The target is a mannose-1-phosphate guanyltransferase C-terminal domain-containing protein from Pentapetalae, possibly a single domain of it.

Target sequence: MVLPGFWMDIVDESAKIGEGCLIGPHVAIGSGCIVESGVRLSRCTLMRGVHVKKHACISTSIIGWHSTVGQWARVENMTILGKDVHVRDEIYSNGGVVLPHKEIKSNILNSEIVM

Starting nanobody, numbered sequentially like the target: QVQLVESGGGLVQAGDSLRLSCAASGRTSGIARMAWFRQAPGKEREFVAAIWWSGGDTYYADSVRGRFTISKDNAKNTVNLRMNSLKSEDTAIYYCAAIWISSFGLDDDGDLSIYWGQGTQVTVSS

All structures and binding changes here are computed predictions, and none has been checked by measurement.

## Round 1: R33→F, I101→V

The binder's R33, in CDR1, hydrogen bonds to the target's S111 and the backbone of M78 and G95, and lies against M78 and I80. I101, in CDR3, rests on target I62 and W65. With both swaps, predicted affinity falls sharply, and the starting design remains the reference, the best so far.

No reliable bound arrangement emerges. Phenylalanine cannot supply arginine's hydrogen bonds, a plausible cause, although the shorter valine may contribute.

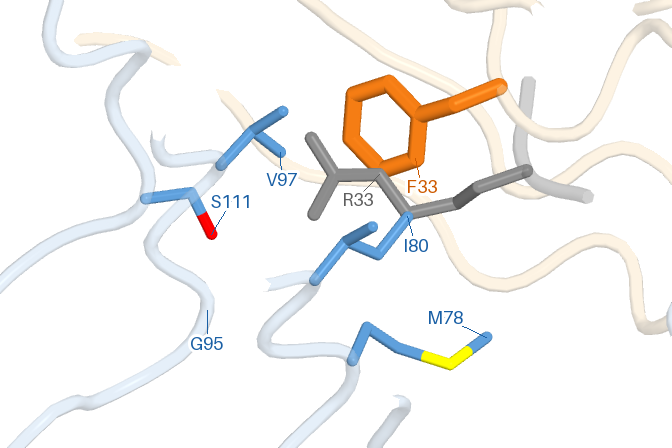
R33→F beside target M78, I80, G95 and S111, with the old side chain gray, the new one orange and target residues blue. Dashes in these pictures mark polar contacts in a single prediction; the discussion ignores those that don't recur across predictions.

## Round 2: R33→Q, S54→W, D57→V

R33 changes along with two CDR2 residues: S54, which touches target P4, and D57, which grazes R43, T60 and M78. Next to the reference, this variant is predicted to bind far worse.

Its placement is again uncertain. Glutamine can hydrogen bond but lacks arginine's reach and charge, so polarity alone may not suffice. The other swaps could also be responsible.

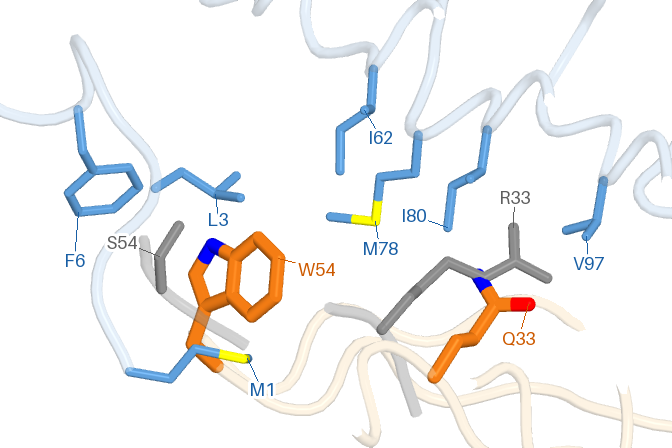
R33→Q and S54→W, with target M1, L3, F6, M78 and I80.

## Round 3: A50→G, S103→T, G105→Q

A50, in CDR2, skims target M78. In CDR3, S103 leans on target W65, and G105 brushes M1, M47 and W65. Once these swaps are made, the modelled interaction weakens, and they are dropped.

The new residues keep nearly the same neighbors, so the contacts do not explain the loss.

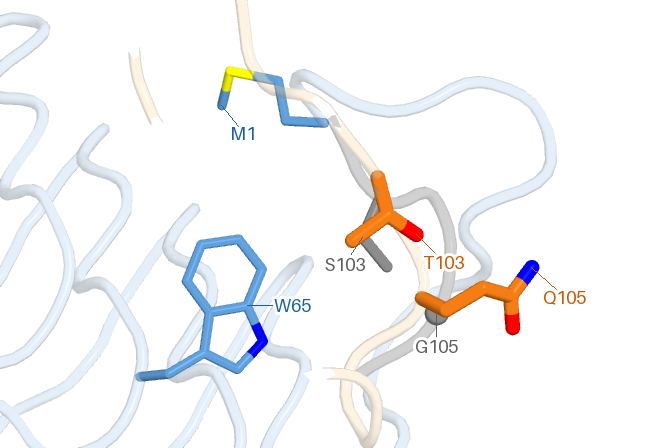
S103→T and G105→Q, with target M1 and W65.

## Round 4: I99→P, G105→S, L106→K

All three sit in CDR3. I99 covers target I80 and V97, and G105 is peripheral. L106 touches target A28 and G30 and shares a backbone hydrogen bond with R48. I'd call this set a winner for predicted binding, and it becomes the reference.

P99 keeps isoleucine's partners, and S105 remains marginal. K106 retains the backbone bond, lies along target I10 and G30, and forms a salt bridge with D12. Lysine's greasy stem and charged tip could suit that mixed surface, but no swap is tested alone. The binder's D109 and L112 also gain packing on target W65 and L99, respectively.

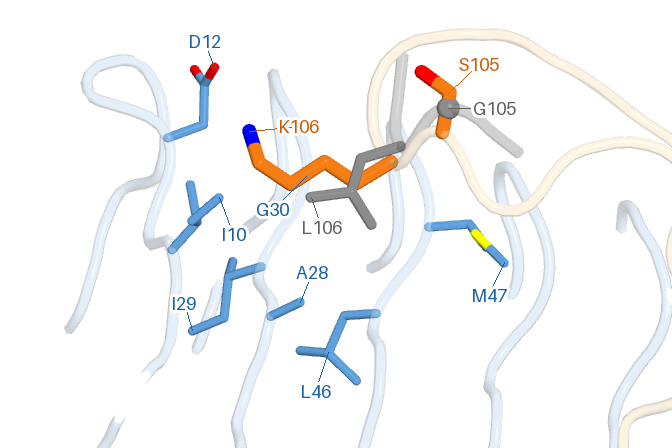
L106→K and G105→S, with target I10, D12, A28 and G30.

## Round 5: D111→I, I114→M

In CDR3, D111 only grazes target W65, while I114 nestles among V97, L99 and I113. Under these swaps, predicted affinity moves downward, and the reference stands.

I111 remains peripheral, and M114 holds only target I113. A branched side chain may fill this hydrophobic patch better than a slender, flexible one, though the effect of losing D111 cannot be separated.

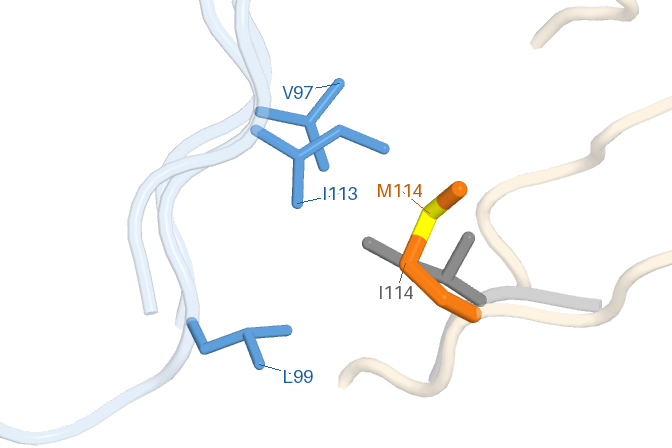
I114→M, with target V97, L99 and I113.

## Round 6: A50→T, K106→F, G110→M

A50 and CDR3's G110 make only glancing contacts, with target M78 and with W65 and K83, respectively. K106 bridges to target D12. These swaps bring a steep fall in predicted affinity and are discarded.

Yet each new residue finds packing on the target: T50 on M78, F106 on A28, I29 and G30, and M110 on M47, G64 and W65. Meanwhile, K106's salt bridge and backbone bond vanish, R33 loses its packing on target M78, and I101 leaves W65. The added bulk may displace better interactions than it creates.

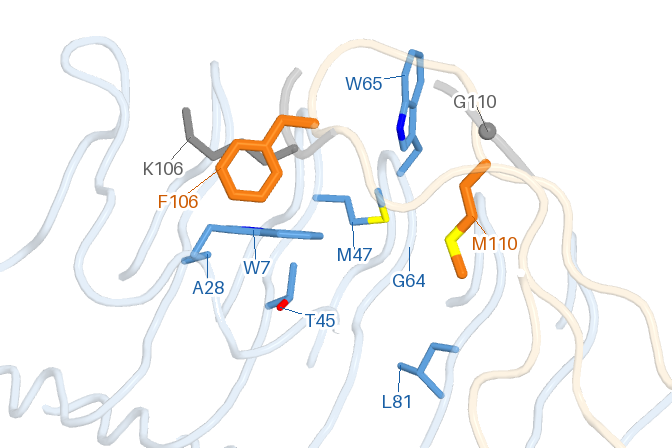
K106→F and G110→M, with target A28, M47, G64 and W65.

## Round 7: D109→I

CDR3's D109 forms salt bridges with target R48 and K83, hydrogen bonds to H66 and lies against W65. Compared with the reference, the variant is predicted to bind far worse.

It has no dependable docked position. Because this is a single swap, the loss belongs to position 109. A carboxylate between two positive side chains probably anchors the loop, which isoleucine cannot do.

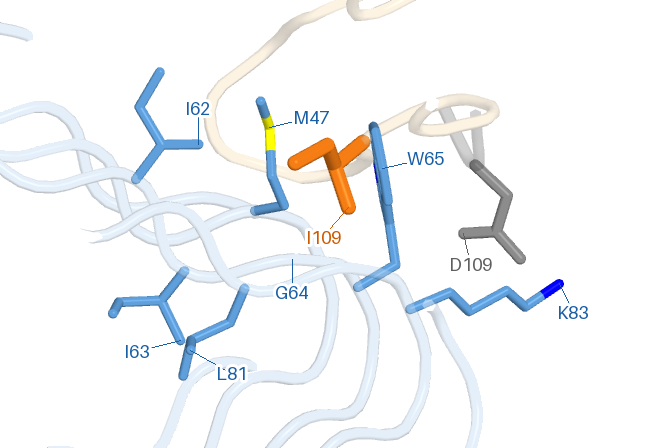
D109→I laid onto the reference's pose, with target M47, W65 and K83.

## Round 8: K106→R, D109→N, L112→A

K106 and D109 hold their salt bridges, and CDR3's L112 covers target I80, G82 and L99. With these swaps in place, the predicted interaction is badly undermined, and none is kept.

The complex cannot be modelled with confidence. Asparagine keeps aspartate's shape without its charge, which fits round 7. However, alanine also strips away hydrophobic surface, and arginine's effect is unknown.

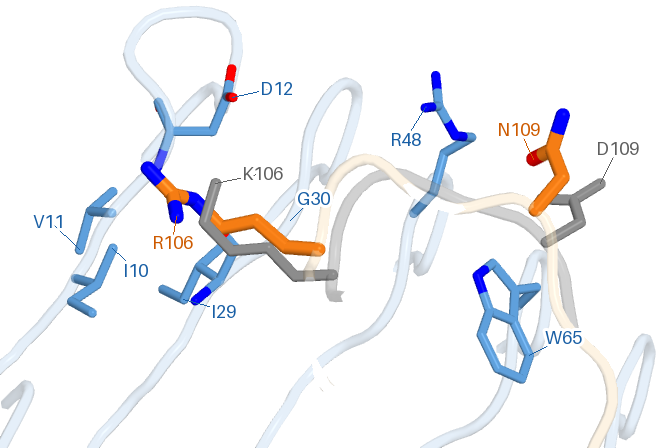
K106→R and D109→N, with target D12, R48 and W65.

## Round 9: I51→D, S105→W

I51, in CDR2, is at the fringe of target M78, and S105 at the fringe of M47 and W65. I'd call the pair neutral for predicted binding, so the reference stays.

D51 remains marginal. W105 reaches target P4, I10 and A28, while neighboring K106 loses G30 and alters its bonding to R48. There seems to be room for a large ring, with gains and losses perhaps cancelling.

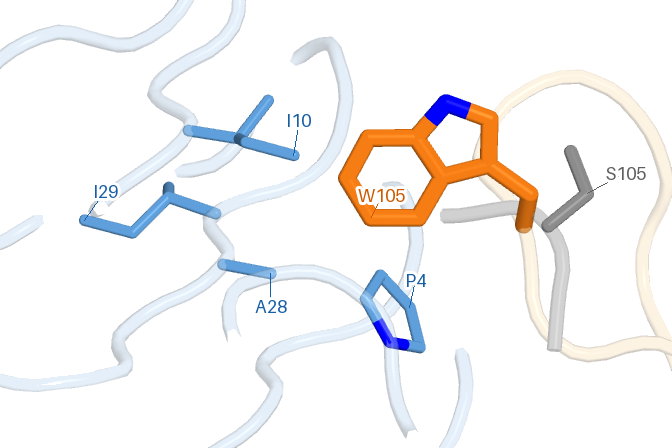
S105→W, with target P4, I10, A28 and I29.

## Round 10: W52→F

W52, in CDR2, spreads across target T60, S61, I62, M78 and I80. Under this swap, computed affinity drops, so tryptophan stays.

F52 touches only target N77 and M78. Being aromatic is apparently not enough, since the smaller ring cannot span the strand surface that tryptophan covers.

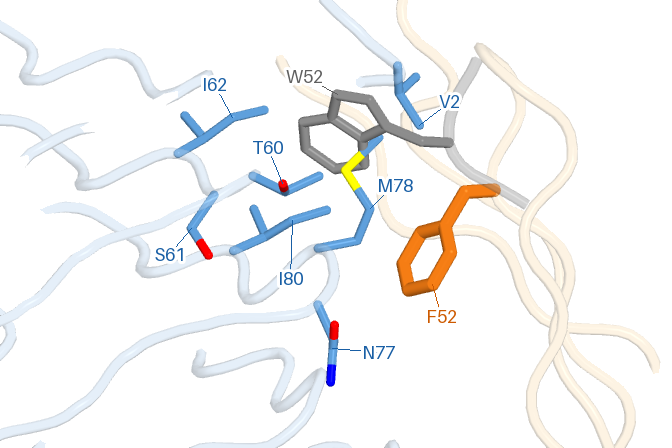
W52→F, with target T60, S61, I62, N77, M78 and I80.

## Round 11: I101→Y

I101 sits on target I62 and W65. The binder gains a tyrosine here, and its predicted affinity holds about steady, leaving the reference unchanged.

Y101 keeps both partners, adds target I80 and hydrogen bonds to the backbone of L81. The site evidently accepts a larger residue, but the contacts do not reveal why these additions bring no benefit.

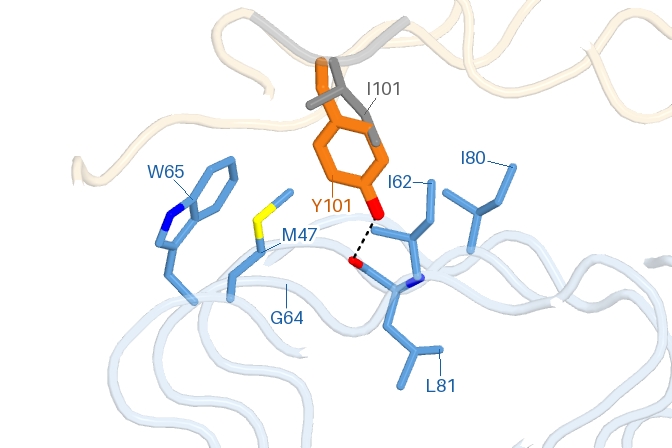
I101→Y, with target I62, W65, I80 and L81.

## Round 12: I114→R

I114 occupies the patch formed by target V97, L99 and I113. Set against the reference, the arginine variant is expected to bind far worse and is rejected.

No trustworthy binding geometry is found. Pressing a charge against three aliphatic side chains would cost hydration without offering a partner. Together with round 5, this suggests a preference for compact hydrophobic packing.

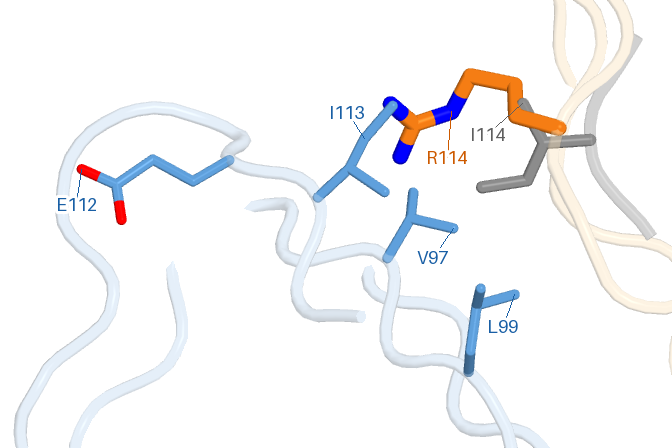
I114→R laid onto the reference's pose, with target V97, L99 and I113.

## Round 13: Y59→L

Y59, in CDR2, hydrogen bonds to target N94 and lies against N94 and S111. Once leucine replaces it, the predicted interaction strengthens, and this design becomes the reference.

L59 merely brushes target N77, M78, N94, G95 and S111, so the contacts do not account for the gain. Perhaps the smaller side chain lets its neighbors settle better. A modelled hydrogen bond need not be worth preserving.

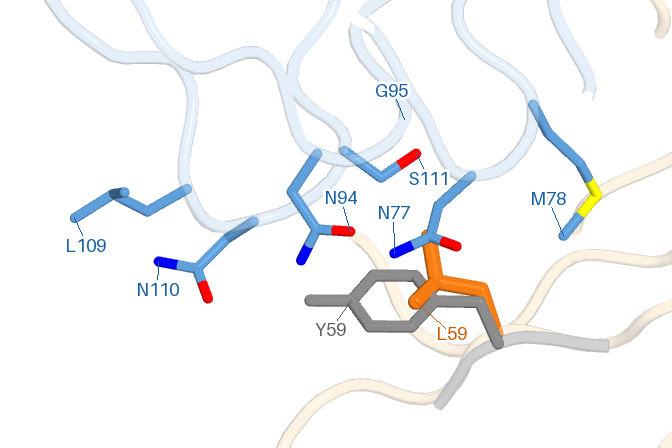
Y59→L, with target M78, N94, G95 and S111.

## Round 14: A32→S, A50→H, D107→N

A32, in CDR1, skims target I62 and I80. A50 now rests on target M78, and CDR3's D107 grazes R48. I'd call this combination a loser for predicted binding, and it is set aside.

S32 and N107 stay marginal. H50 touches target M78 and G95 and hydrogen bonds to S111, all partners of R33, which loses its packing on M78. Histidine may crowd the arginine, though the other swaps could matter too.

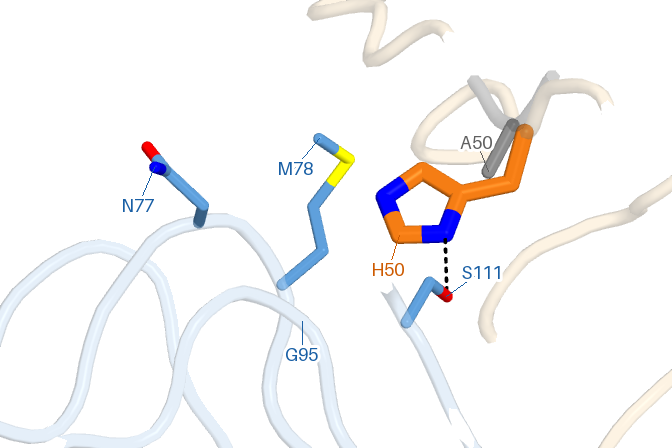
A50→H, with target N77, M78, G95 and S111.

## Round 15: P99→I, S105→Y

P99, whose swap restores the starting residue, lies on target I80 and V97. S105 now has no lasting contact. Under this pair, predicted affinity moves upward, and both swaps enter the reference.

I99 keeps the same partners, and Y105 only brushes target I10. Elsewhere, binder L59, S102 and F104 gain packing on target M78, W65 and A28, respectively, so the loop may be better seated. The gain comes despite R33 losing its packing on M78 and K106 its salt bridge, which suggests that the bridge is dispensable.

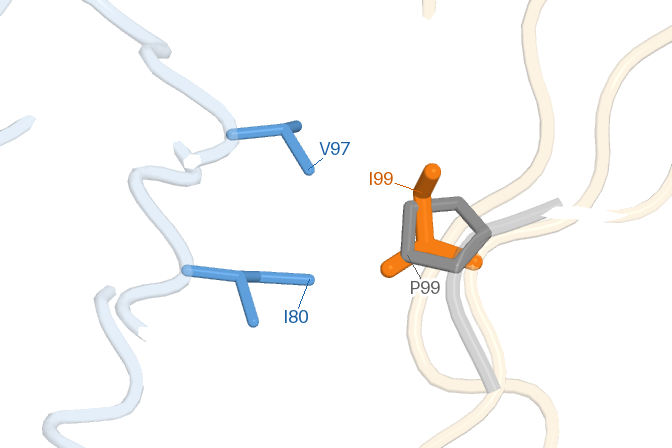
P99→I, with target I80 and V97.

## Round 16: F104→L, D109→F

CDR3's F104 covers target A28, I29, G30, T45 and M47, while D109 engages R48, K83, H66 and W65. With these swaps, predicted affinity falls heavily, and the reference stands.

L104 touches only target M1, and F109 finds no stable partner. Binder S102, D108 and L112 lose contacts too, as though CDR3 has come unseated. Losing D109 could suffice, given round 7, so the cost of removing F104 is uncertain.

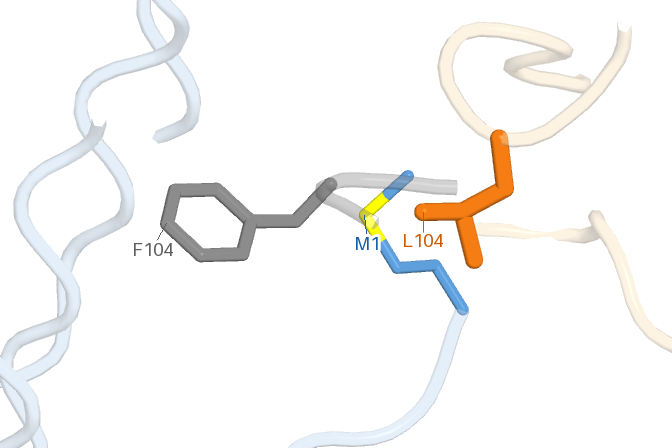
F104→L, with the old binder laid onto the new pose, beside target M1.

## Round 17: R33→Y, D107→W, G110→F

R33 still bonds to target M78, G95 and S111. D107 makes a backbone hydrogen bond to target R48, and G110 skims W65. Next to the reference, this variant is predicted to bind far worse and is not kept.

Its position on the target is unresolved. Tyrosine probably cannot reproduce arginine's bonding, and two more large rings may crowd CDR3.

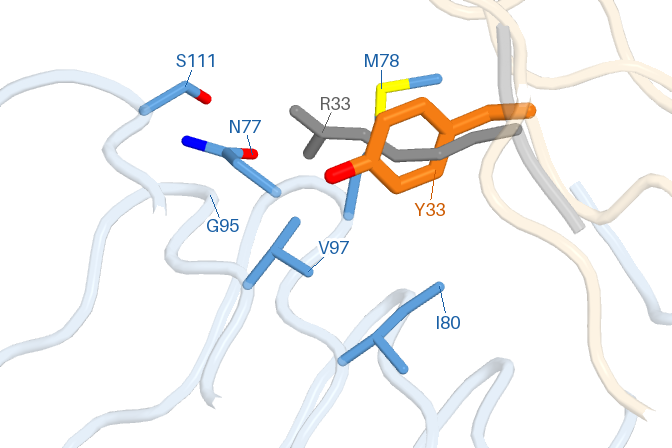
R33→Y, with target M78, I80, G95 and S111.

## What the target wants

The best design comes from round 15. It carries Y59→L, G105→Y and L106→K relative to the start, has a confidently modelled interface and is predicted to bind far better.

Final sequence: QVQLVESGGGLVQAGDSLRLSCAASGRTSGIARMAWFRQAPGKEREFVAAIWWSGGDTLYADSVRGRFTISKDNAKNTVNLRMNSLKSEDTAIYYCAAIWISSFYKDDDGDLSIYWGQGTQVTVSS

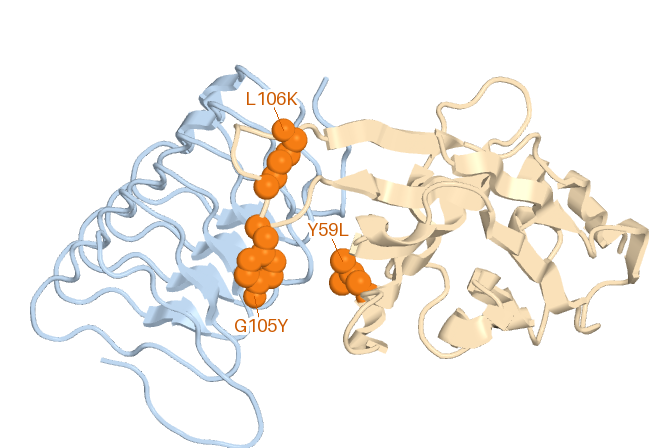
The final complex, target pale blue and binder pale orange, with side chains that differ from the start as orange spheres.

The predictions favor hydrophobic coverage of the target's strands, held by well-placed polar groups. Single swaps support three binder residues most clearly: acidic D109 between target R48 and K83, broad W52 over T60, S61, I62, M78 and I80, and hydrophobic I114 against L99 and I113. R33, bonding to target M78, G95 and S111, also looks important, although it never changes alone.

Binder F104 covers the target surface around A28 and M47, I99 covers I80 and V97, and framework F37 and W116 meet I113. Position 101 accepts isoleucine or tyrosine, position 105 has room for a ring, and leucine is favored over tyrosine at 59. Lysine at 106 accompanies a gain, but its own share is unproven.

The predictions argue against neutralizing 109, shrinking 52 or charging 114 and, less firmly, against replacing R33 or adding bulk at 50 and 110. Extra contacts alone do not guarantee better predicted binding, especially when they disturb these anchors.